The starting design was a 94-residue minibinder set against an HNH domain-containing protein from Hahella, of which the sequence here may be a single domain.

Target: MLDSERNYPRDIDGCQLCRRDVPSLTRHHLIPKTLHGKKNIRRQYDRDYLNKAIVWVCRPCHSFIHGLKSESELATYYNSLESLRALPEVQEFAQWLGSKPAGFSPKKKLRKKGG

Starting design: MEEELRELESATDEEGVLEFLRSYLYRKIEEVRSNRGNRRRARKLRAILGMGSYRSISSFMVEFFVEKLEKRAGSLEGLKEAAAEIIEEIEEVQ

Binding was never measured, and all structures and outcomes described here were computed predictions.

The binder's fourth helix laid Phe60, Met61 and Phe64 on a largely nonpolar surface that included target Phe64, Phe93, Trp96, Leu97, Phe104 and Pro106. Binder Glu67 and Lys68 formed salt bridges with target Lys100 and Glu92, respectively. The binder loop from Met51 to Ser53 lay against target Gly67, while the second helix met the target's basic tail from Lys107 to Leu110.

All swaps were in the binder. Each mutant was built on and compared with the baseline, the best design up to that point.

## Mutant 1

In Arg33Tyr + Gly52Trp + Ser59Ile, the original arginine grazed the target's tail, the glycine shared a backbone hydrogen bond with target Gly67, and the serine touched target Pro106. The calculation strongly disfavored the mutant. Ile59 still met the proline, but Tyr33 and Trp52 found no steady partner. Losing the backbone bond and several tail contacts probably contributed.

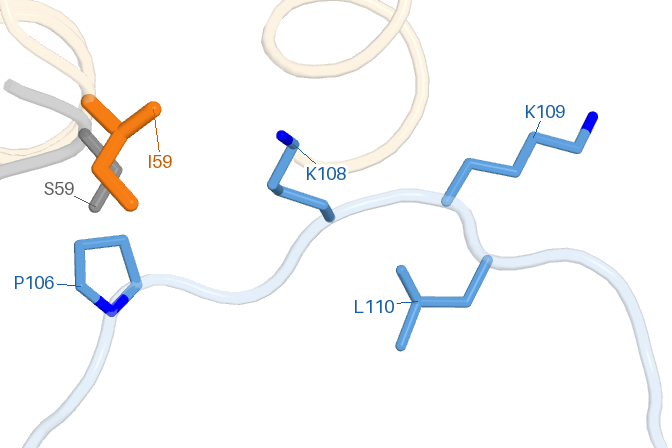
Ser59Ile, with the old side chain gray and the new one orange, beside target Pro106 and Lys108 to Leu110 in blue. Throughout, dashed lines are the polar contacts of just the one model drawn; some don't hold up in repeat predictions, and the text doesn't count them.

## Mutant 2

Glu19Phe + Phe64Trp replaced a glutamate without steady target contact and a ring resting on target Glu92, Phe93 and Trp96. The pair was expected to hurt. Trp64 added target Phe64, and Phe19 reached target Leu110 to Lys112, but binder Glu15 lost its salt bridge to target Lys107. The new packing may have displaced more useful tail contacts.

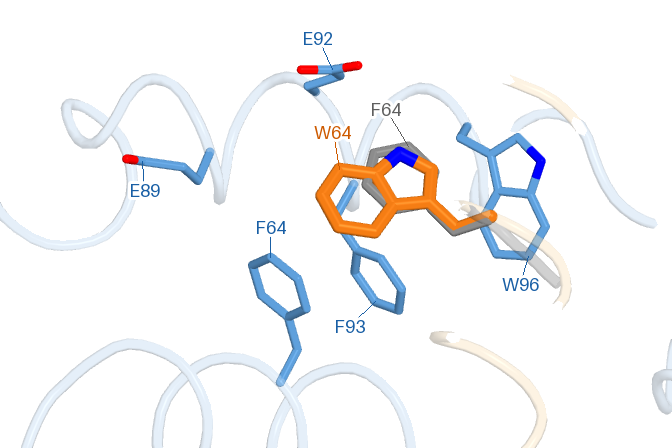
Phe64Trp among target Phe64, Glu92, Phe93 and Trp96.

## Mutant 3

Gly16Asp + Tyr26His + Gly52Arg altered a noncontacting glycine, a tyrosine lying on target Lys108 and Leu110, and the glycine bonded to target Gly67. By the score, the mutant was far inferior. It could not be placed reliably on the target, so no contacts were available to explain the result.

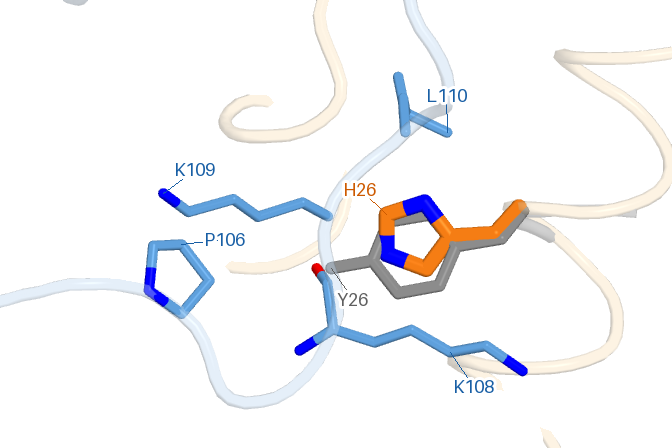
Tyr26His, overlaid on the baseline pose, near target Pro106, Lys108 and Leu110.

## Mutant 4

Before Tyr26Phe + Ser58Pro + Glu67Gly, the tyrosine hydrogen-bonded to the backbone of target Lys108, the serine brushed target Ser63 and Leu110, and the glutamate engaged target Trp96 and Lys100. The calculation disfavored this combination. The binder shifted, and none of the new residues held a steady contact. Removing the hydroxyl and carboxylate plausibly cost polar anchors, and glycine may also have loosened the helix.

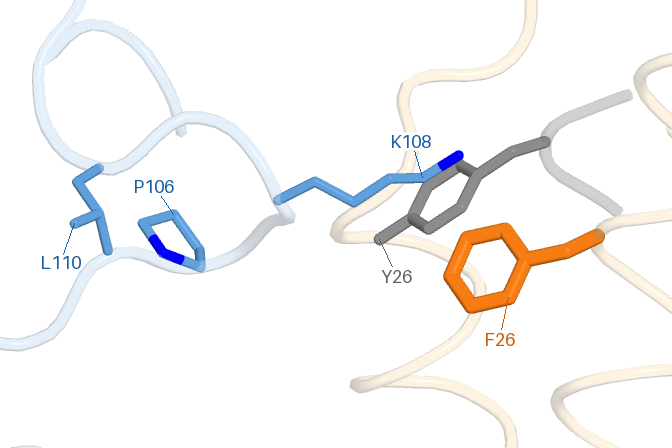
Tyr26Phe with target Pro106, Lys108 and Leu110.

## Mutant 5

Tyr26Lys + Arg33Tyr + Phe64Arg changed two residues facing the target's tail and the ring on target Glu92, Phe93 and Trp96. The result was inferior by the score. In a shifted pose, Arg64 retained the two aromatic partners, Lys26 only skimmed target Lys107 and Lys108, and Tyr33 had no steady contact. New positive charges may have been ill suited to a basic tail and an aromatic patch.

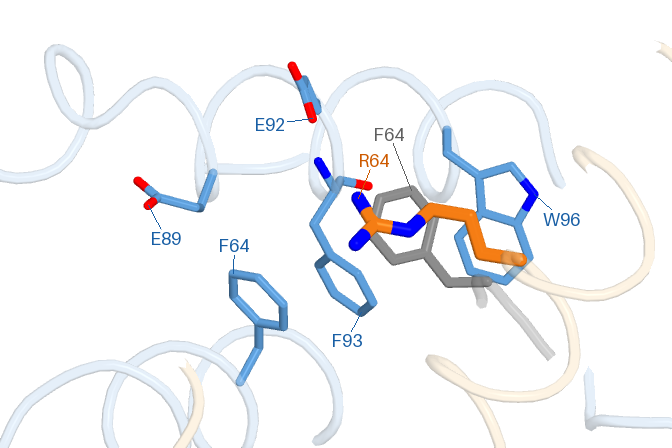
Phe64Arg beside target Phe64, Glu92, Phe93 and Trp96.

## Mutant 6

Ser58Phe + Phe60Tyr enlarged a serine at the interface's edge and a ring nestled among target Pro60, Phe93, Leu97, Phe104 and Pro106. These swaps were expected to hurt greatly. No dependable pose emerged. A hydroxyl in the nonpolar pocket and crowding in the binder loop were both possible causes.

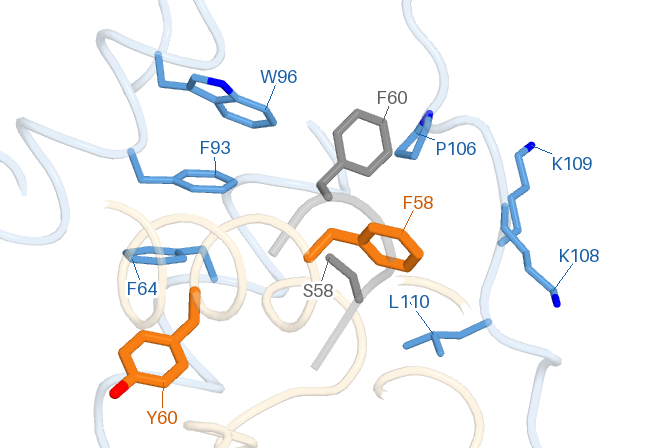
Ser58Phe + Phe60Tyr, overlaid on the baseline pose, with target Phe64, Phe93, Trp96 and Pro106.

## Mutant 7

Glu19Asp + Gly52Arg shortened a noncontacting acid and added a side chain where the binder backbone met target Gly67. The calculation favored the mutant, which became the baseline. Arg52 kept the backbone bond, lay along target Leu68 and Lys69, and formed a salt bridge with target Glu73, whereas Asp19 merely grazed target Leu110. Arginine thus seemed the likelier contributor, although it was not tested alone and had not been enough in mutant 3.

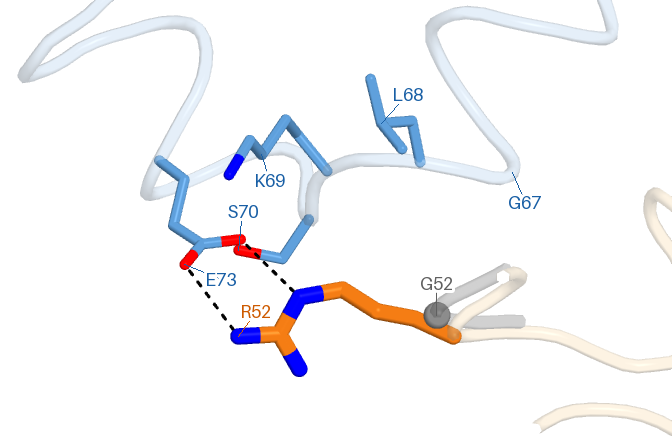
Gly52Arg alongside target Gly67 to Ser70 and Glu73.

## Mutant 8

Arg22Val + Met61Glu removed an arginine that by then had no steady contact and a methionine resting on target Ser63 and Phe64. The mutant was inferior to the new baseline by the score. Glu61 hydrogen-bonded to the serine and still touched the ring, but that bond may not have repaid the cost of partly burying a charge.

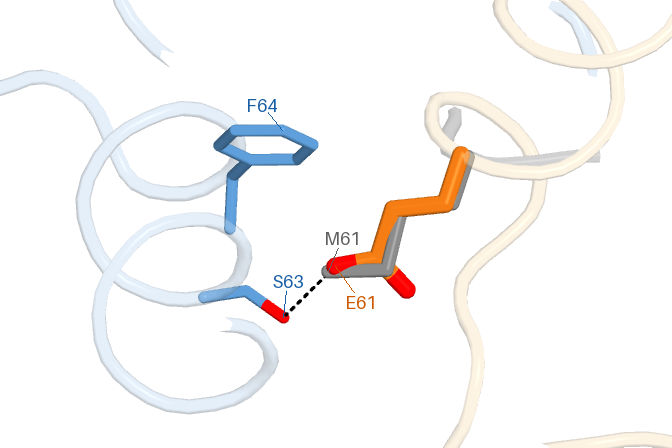
Met61Glu next to target Ser63 and Phe64.

## Mutant 9

Glu7Tyr + Asp13Gln + Arg52Met replaced two acids with little or no target contact and the arginine engaging target Gly67 to Lys69 and Glu73. It was heavily disfavored by the calculation. None of the new residues made steady contact, the pose moved, and binder Met51 lost its packing. Methionine's inability to make arginine's polar side-chain interactions may have unsettled the loop.

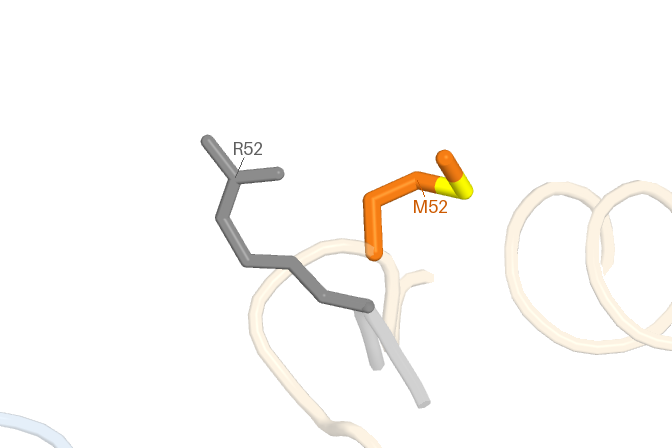
Arg52Met, with the old binder overlaid on the new pose and no target residue near enough to draw.

## Mutant 10

Tyr26His + Ser58Thr + Ile86Val involved one contacting residue, the tyrosine, which in this baseline touched target Lys108 and hydrogen-bonded to the backbone of target Lys107. Superior by the score, the mutant was carried forward. His26 stayed against target Lys108 without the hydrogen bond, Thr58 brushed target Ser63, and Val86 had no steady contact. These contacts did not explain the gain, but Tyr26His, also present in mutant 3, was evidently acceptable in this setting.

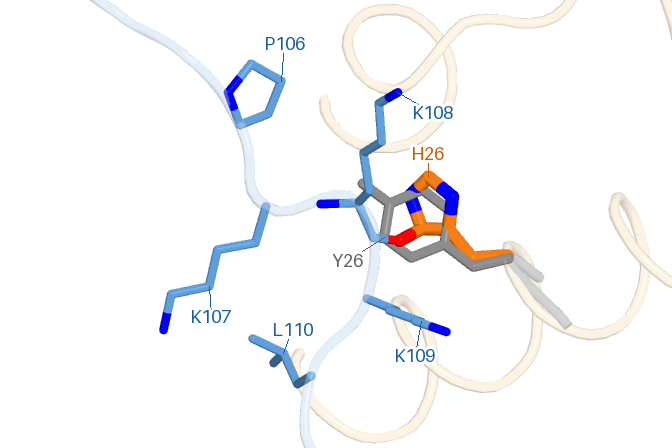
Tyr26His beside target Pro106 to Leu110.

## Mutant 11

Ser23Ala + Arg55Ala trimmed a serine hydrogen-bonded to the backbone of target Arg111 and an arginine lacking a steady partner. The pair was expected to help and joined the baseline. Ala23 met target Lys109, and Ala55 met target Gly67. Binder Arg52 traded its salt bridge for hydrogen bonds to the backbone of target His66 and Lys69. A smaller residue at position 55 may have let the loop settle closer, though the swaps were not separated.

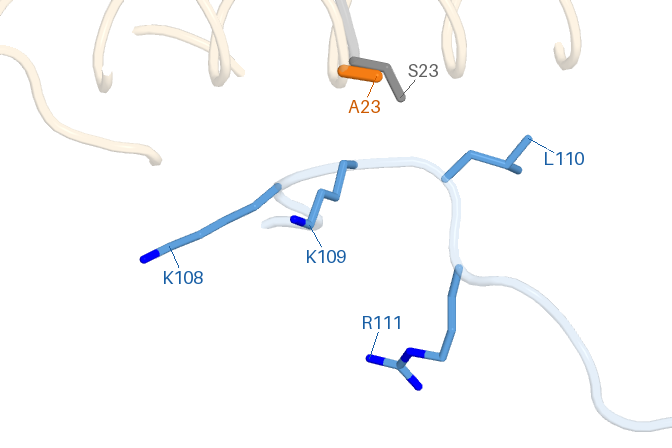
Ser23Ala with target Lys108 to Arg111.

## Mutant 12

In Glu63Ala + Glu67Asp, the first glutamate had rested on target Trp96 and Pro106, and the second had engaged target Trp96 and Lys100. The calculation was essentially indifferent, and the baseline stood. Ala63 kept both contacts, while Asp67 preserved the hydrogen bond and salt bridge but lost its packing on the tryptophan. Shorter side chains apparently sufficed.

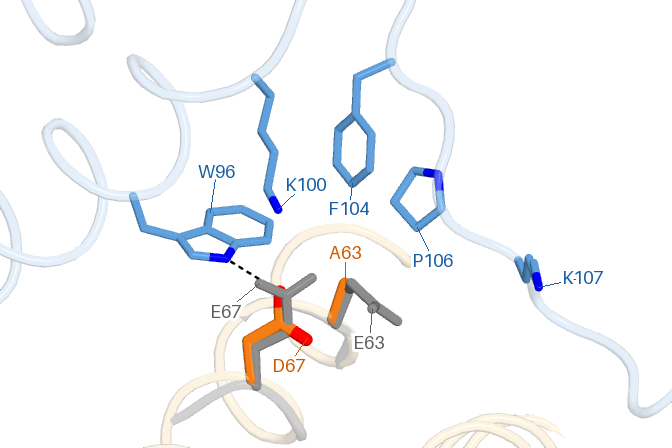
Glu63Ala + Glu67Asp near target Trp96, Lys100 and Pro106.

## Mutant 13

Arg52His + Phe60Tyr changed the arginine lying along target His66 to Ser70 and the ring amid target Pro60, Leu97, Phe104 and Pro106. By the score, this mutant was greatly inferior. His52 nevertheless kept the hydrogen bonds, and Tyr60 added one to the backbone of target Phe104. Binder Ala55 left target Gly67, and the two chains' Phe64 rings parted. Such modest changes hardly explained the drop, although mutant 6 also cast suspicion on Tyr60.

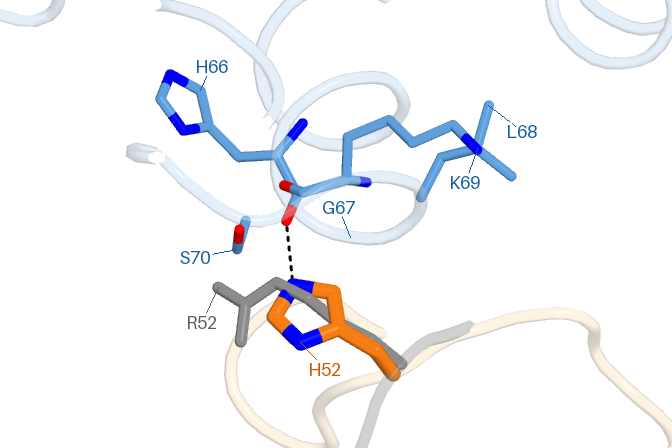
Arg52His along target His66 to Ser70.

## Mutant 14

Phe20Tyr + Ser59Asp altered a ring without steady target contact and the serine on target Pro106. The swaps were expected to hurt. Tyr20 remained unengaged and Asp59 stayed on the proline, but binder Arg52 and Ala55 lost packing against target Gly67. A charge near the start of the fourth helix may have disturbed the preceding loop.

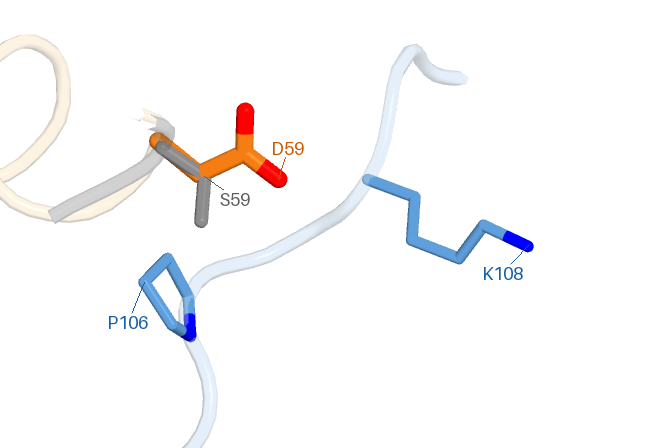
Ser59Asp beside target Pro106 and Lys108.

## Mutant 15

Ser56Glu + Glu63Ala replaced a noncontacting loop serine and the glutamate on target Trp96 and Pro106. The calculation disfavored it by a wide margin. Ala63 kept its partners and Glu56 formed a salt bridge with target Arg59, but the binder shifted and its Met51 came away from target Phe64 and Gly67. Because Ala63 had been tolerated in mutant 12, the likelier cause was Glu56 drawing the loop out of place.

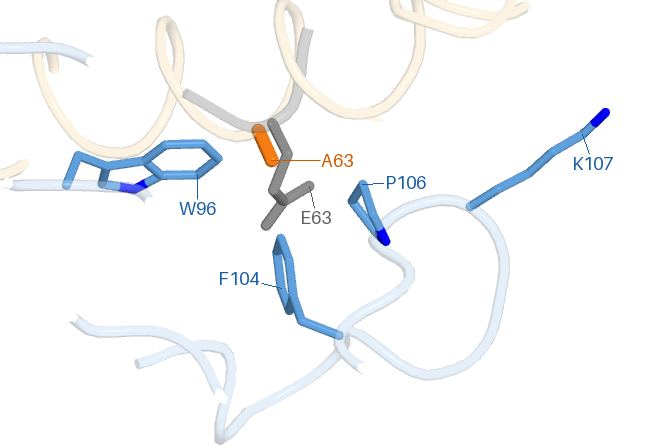
Glu63Ala with target Trp96, Phe104, Pro106 and Lys107.

## Mutant 16

Met51Ile + Ser59Asp exchanged the methionine on target Phe64 and Gly67 and the serine on target Pro106. Together they were expected to hurt substantially. Asp59 held its contact, but Ile51 only grazed target Gly67, and binder Arg52 lost its bond to target Lys69. The drop exceeded that of mutant 14, which shared Asp59, suggesting that branched isoleucine could not match methionine's reach.

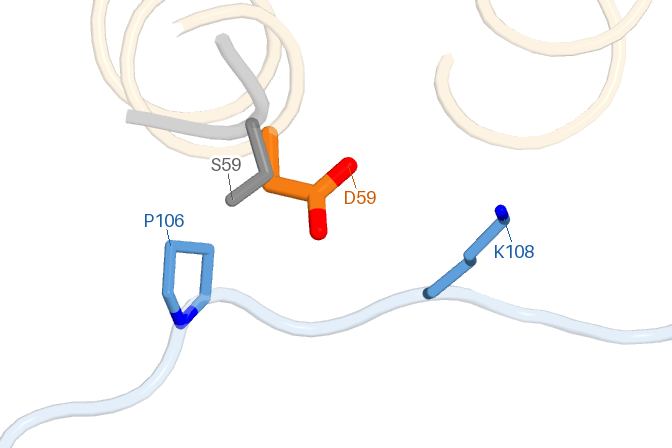
Ser59Asp near target Pro106 and Lys108.

## Final design and target preferences

Mutant 11 was the best design overall, carrying Glu19Asp + Ser23Ala + Tyr26His + Gly52Arg + Arg55Ala + Ser58Thr + Ile86Val. It was far superior to the start by the score, and its interface was predicted with confidence.

Final design: MEEELRELESATDEEGVLDFLRAYLHRKIEEVRSNRGNRRRARKLRAILGMRSYASITSFMVEFFVEKLEKRAGSLEGLKEAAAEVIEEIEEVQ

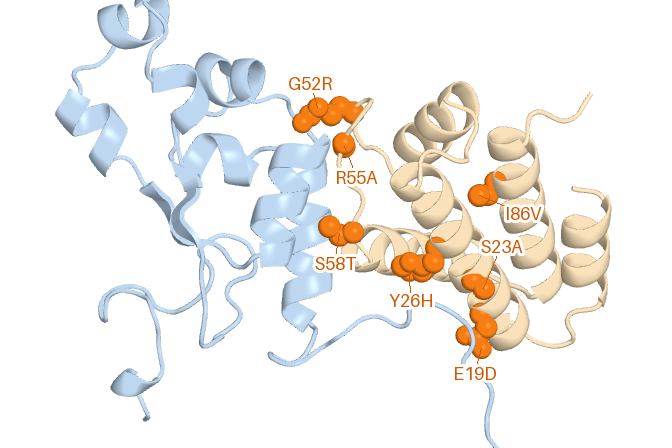
The final complex, with the target pale blue, the binder pale orange and side chains that differ from the start as orange spheres.

The predictions favored a nonpolar core of binder Phe60, Met61 and Phe64 on the target's aromatic surface. At its rim, binder Lys68 paired with target Glu92, and an acid of either length at position 67 served target Trp96 and Lys100. In the binder loop, the preferred arrangement combined flexible Met51, hydrogen-bonding Arg52 and small Ala55 around target Gly67. Along the tail, binder Glu15 and Asp19 paired with target Lys107, while binder Ala23 and His26 rested on the neighboring lysines.

The calculations argued against combinations containing tyrosine at binder position 60, charge at 56, 59, 61 or 64, tryptophan at 52 or 64, methionine at 52, or isoleucine at 51. Since swaps always came in groups, these individual preferences remained inferences. Above all, the predictions favored keeping the loop seated on target Gly67, and new contacts elsewhere did not compensate when it was displaced.